The target is a DUF427 domain-containing protein from Didymodactylos carnosus.

Target sequence: MDCKQGLLFISALLMAAYCYPQKKNQQFQDETTDKIIPSSKEWKATWNNQIIARSKNTIIVEGNTYFPPESVQMEYLKSTDYHTTCKWKGVASYYSLIVDDKENENAAWYYPEPKPEATIIKHYVAFYKGISVEEEN

Starting binder sequence: SIDEEARKVKIAAFKIFVDTVPIDDKDEEILEFLDDNRDALTNLALTVMEYADDKELRDKAENVLKIMIDKSEDPDFKNYAERILEKVLKER

All the structures and effects here come from computation, and none has been measured in an experiment.

We begin with A13S, in the binder's first helix, where the alanine rests against the target's L13. The likely effect is that binding gets neither stronger nor weaker. Serine keeps the contact, probably because it is nearly as small. The starting design remains our template, the best design so far and the one we edit next.

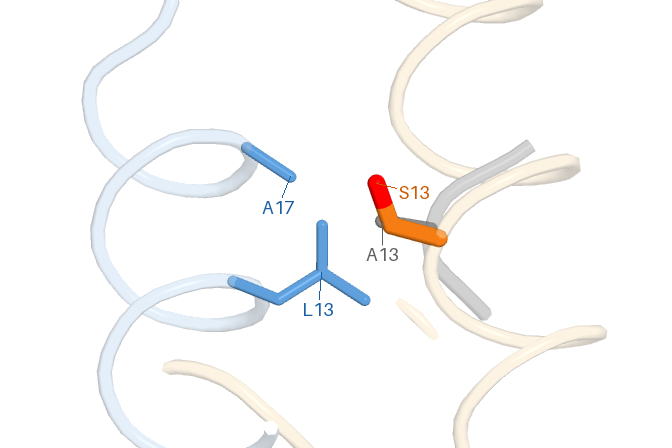
A13S beside target L13 and A17, with the old side chain gray, the new one orange and the target's residues blue. Throughout, dashed lines are the polar contacts of just the one model drawn; the discussion ignores those that don't recur across predictions.

The next step pairs D3E with E82M. In the first helix, D3 hydrogen-bonds to the backbone of target K23; in the fourth, E82 hydrogen-bonds to target Y128. The resulting complex is likely no different in strength from the template's. Both bonds disappear, which suggests that neither is essential, and we carry neither edit forward.

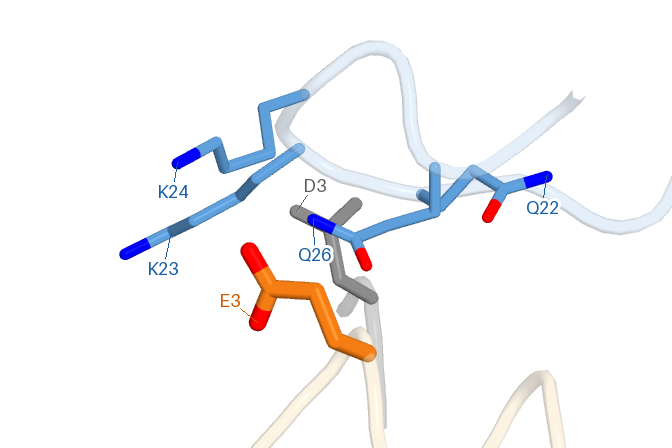
D3E with target Q22, K23, K24 and Q26.

Now E5Q, at a first-helix glutamate that only grazes target Y20. If this edit were made, binding would probably be untouched. The neutral glutamine settles against the ring, apparently for little gain, so the template stays.

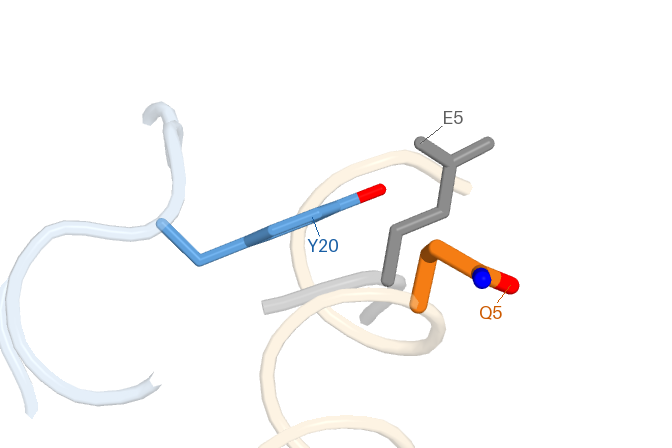
E5Q with target Y20.

Y80K replaces a fourth-helix tyrosine lying against target G63. In our computational screen, it is predicted to leave binding about the same. Lysine reaches target F28, E31 and T32 and hydrogen-bonds to each, but these may merely compensate for the lost ring. We keep tyrosine.

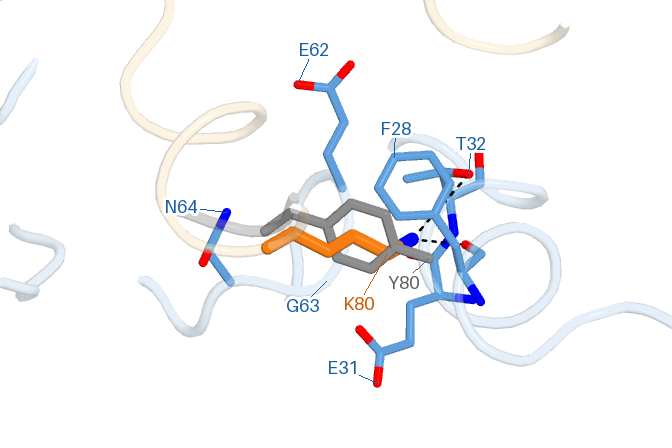
Y80K among target F28, E31, T32 and G63.

D76A trims a well-connected residue in the same helix. The aspartate hydrogen-bonds to target N64, Y66 and Y111 and forms a salt bridge with K89, while sitting near the like-charged E62. The likely effect on binding is next to none. Only the backbone bond to target N64 survives, so perhaps relief from charge repulsion offsets the losses. The template is unchanged.

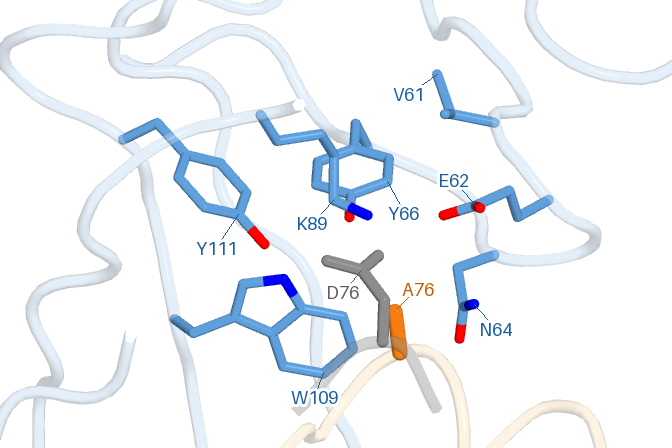
D76A with target E62, N64, Y66, K89 and Y111.

In the loop before that helix we try E73M. The glutamate leans on target T84 and bonds to it through its own backbone. This complex is likely looser than the template's. Methionine preserves both contacts, so the cost may lie in losing the negative charge, and we set it aside.

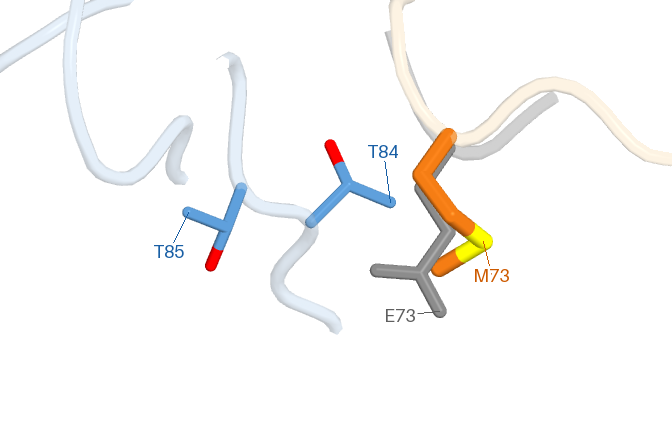
E73M with target T84 and T85.

P75Y changes the proline at the start of the fourth helix, which nestles against target Y94 and W109. With this edit, binding would probably be severely compromised. The binder can no longer be placed reliably on the target. Plausibly, a compact ring suits this aromatic surface and a bulky one cannot fit. Proline stays.

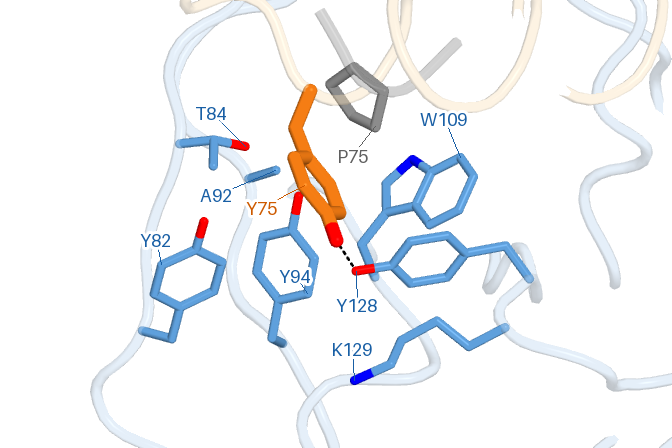
P75Y near target Y94, W109 and Y128.

With E73K we return to the glutamate on target T84. This edit is predicted to weaken binding greatly, and it is dropped. Lysine loses the backbone bond and just skims target T84 and T85. A positive charge may be unwelcome here, with the target's K87 and K89 in the same loop.

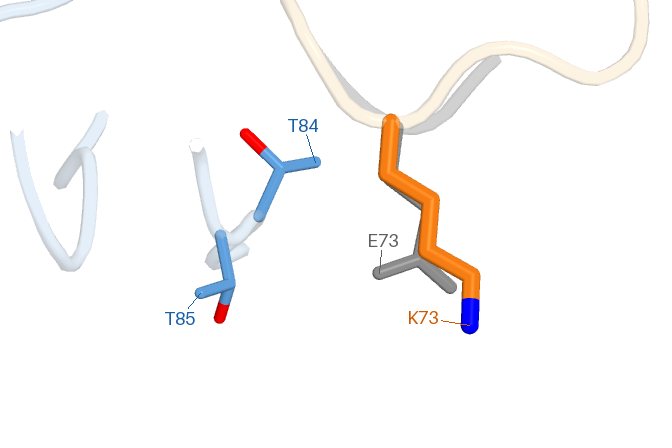
E73K with target T84 and T85.

E73D shortens that same glutamate, again beside target T84. The likely effect is that binding gets stronger. Aspartate retains the old contacts and adds a hydrogen bond to the backbone of target T85. Taken together, the variants suggest that this spot prefers an acid, and that a short one lines up best. The E73D design becomes the template.

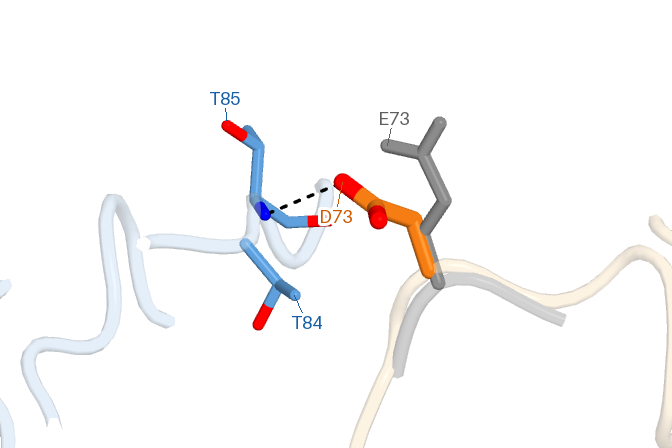
E73D with target T84 and T85.

We move to the second helix for T42I, where threonine brushes target Q29. The complex bearing this edit is likely looser than the template's. Isoleucine makes the same faint contact, which leaves the decline unexplained, and we keep threonine.

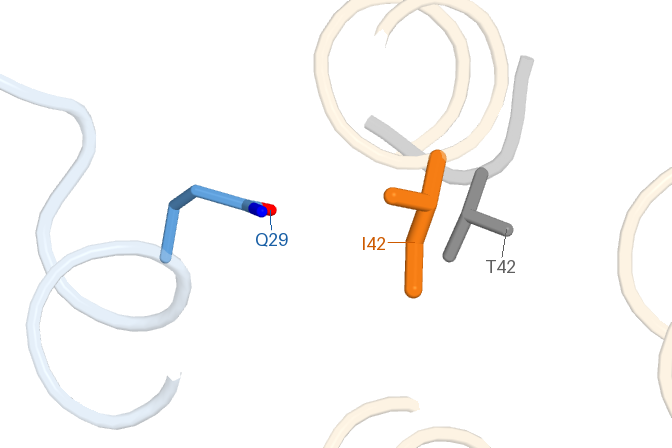
T42I with target Q29.

One turn along comes L46M, at a leucine that sits against target Q29 in this template. If it were made, binding would probably suffer badly. Methionine finds no lasting partner, perhaps because its flexible chain fills the space less well. Leucine is retained.

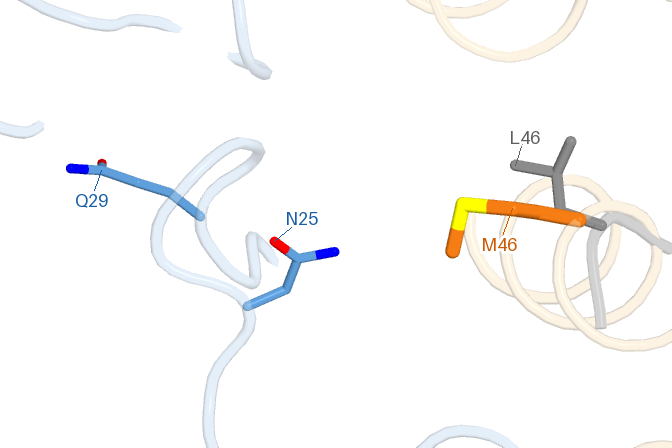
L46M with target N25 and Q29.

The following step combines V21I and I84T. V21, in the loop after the first helix, touches target L7 and I10, while I84, in the fourth helix, touches target F28. The pair is predicted to leave binding essentially unchanged. Isoleucine keeps the valine's partners and threonine lets go of F28. Both edits may be mild, or they may cancel; neither is adopted.

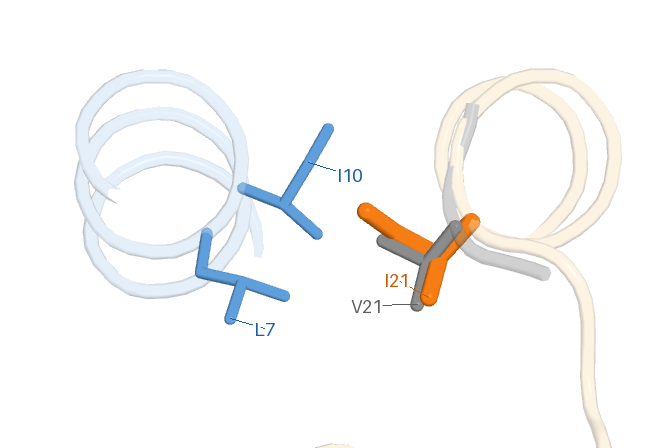
V21I with target L7 and I10.

Next come N79R and Y80F together, in the fourth helix. N79 lies against target W109 and Y128 and hydrogen-bonds to N64 and the backbone of F127 and K129. Y80 here bonds to the backbone of target F28. Binding is predicted to get much weaker, so the template stands. Arginine loses the bonds to N64 and K129, and phenylalanine, lacking a hydroxyl, trades its bond for contact with target T32. Those lost bonds could be responsible, but we cannot divide the blame between the edits.

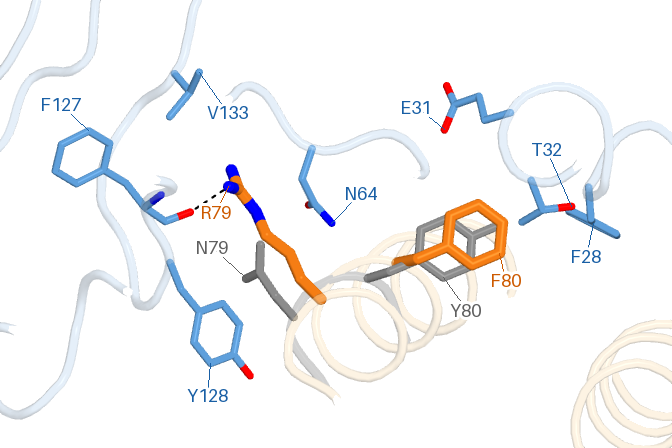
N79R and Y80F with target F28, T32, N64, F127 and Y128.

D76E lengthens the aspartate that engages target N64, Y66, K89 and Y111. This complex is likely far looser than the template's. Glutamate keeps the salt bridge but loses the side-chain bond to N64, and the binder's N79 slips off target W109. Since alanine was tolerated earlier, I suspect the trouble is extra length, still carrying a charge near target E62. Aspartate stays.

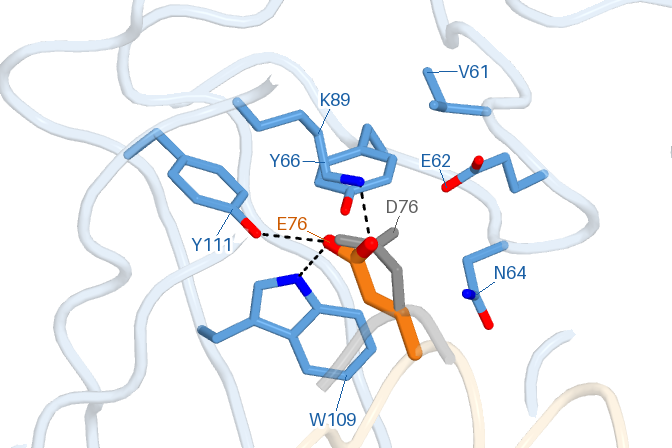
D76E with target E62, N64, Y66, K89 and W109.

Farther along that helix, E86Y replaces a glutamate with no persistent target contact. Were we to make this edit, binding would probably be heavily compromised. Tyrosine finds no partner either, and the binder's N79 loses its bond to the backbone of target F127. The effect may be indirect, though the contacts hardly explain its size. We discard the edit.

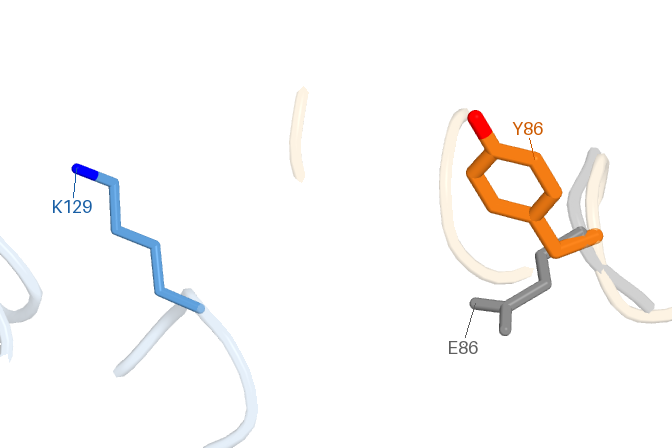
E86Y with target K129.

N43A and M49I both fall in the second helix. N43 lies against target Y18, and M49 has no regular partner on the target. Together they are predicted to strengthen binding greatly. Alanine still touches Y18, and isoleucine stays off the interface. Elsewhere, the binder's D3 gains contact with target Q22 and a bond to the backbone of K24, while its K10 bonds to target N25. The pair may let this stretch of the target settle closer, though neither edit can be credited alone. Both enter the template.

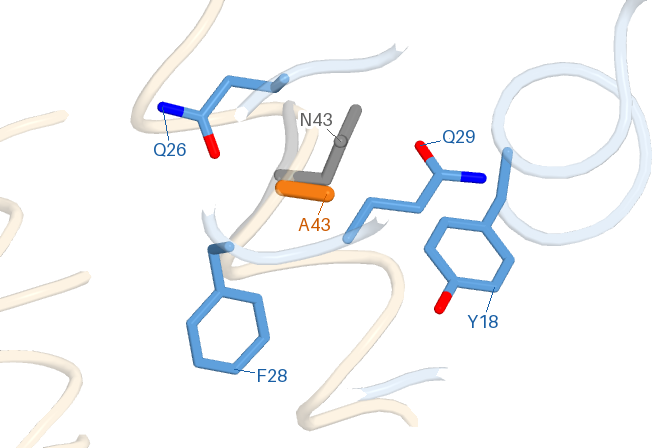
N43A with target Y18, Q26, F28 and Q29.

L46I revisits the leucine, which now rests on target Q26 and F28. The expected effect is that binding gets much weaker. Isoleucine loses its hold, and the newly gained contacts of binder D3 and K10 vanish too. Considering methionine as well, this site seems to need leucine's particular shape, so we keep it.

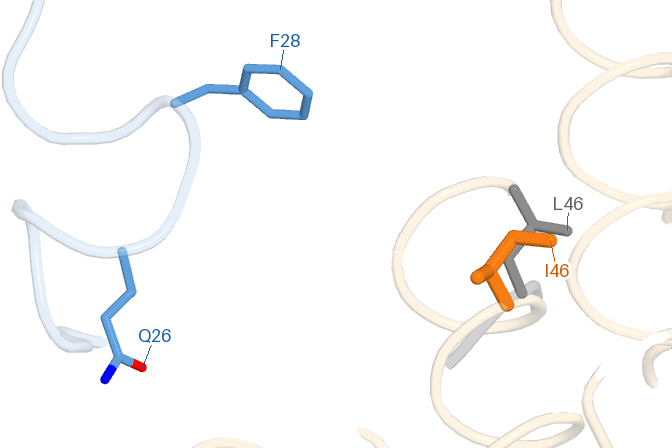
L46I with target Q26 and F28.

F17V shrinks a first-helix phenylalanine that covers target I10 and L14. The complex with this edit is likely looser than the template's. Valine reaches both partners, but the binder's A13, F33 and L44 each lose a contact with that target helix. The large ring probably supports the surrounding packing, and it stays.

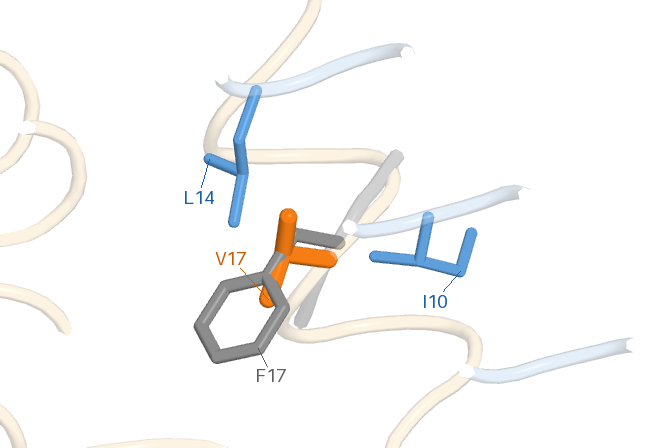
F17V with target I10 and L14.

The best design overall therefore carries N43A, M49I and E73D, and is predicted to bind much more strongly than the starting one.

Final binder sequence: SIDEEARKVKIAAFKIFVDTVPIDDKDEEILEFLDDNRDALTALALTVIEYADDKELRDKAENVLKIMIDKSDDPDFKNYAERILEKVLKER

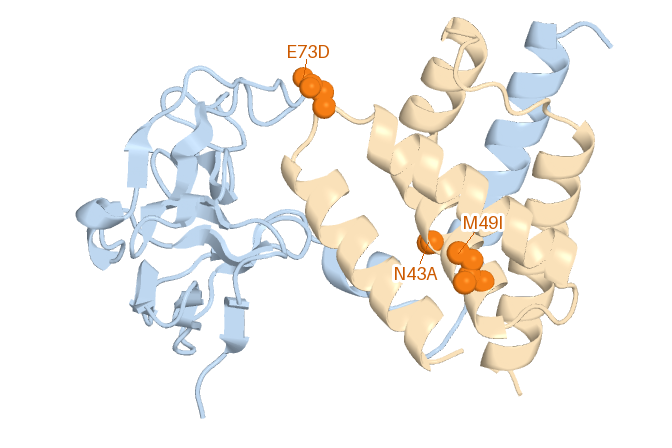
The whole final complex, with the target pale blue, the binder pale orange and the side chains that differ from the start as orange spheres.

So what does this target want? The predictions favor a hydrophobic face against its helix bearing L7, I10, L13, L14, A17 and Y18. The binder supplies this with the large ring of F17, alongside V21, F33 and L44. Nearby, they favor leucine at binder position 46, against target Q26 and F28, with threonine at 42 and the pairing of A43 with I49.

At the other patch, the predictions favor a short acid at binder position 73 for target T84 and T85, and proline at 75 against target Y94 and W109. Position 76 should stay small, with aspartate or alanine, and the hydrogen-bonding pair N79 and Y80 is worth preserving, although lysine is tolerated at 80.

They argue against methionine or lysine at 73, glutamate at 76, tyrosine at 75 or 86, valine at 17, isoleucine at 42, and even close relatives of leucine at 46. Throughout, fit appears to matter more to predicted binding than simply adding contacts.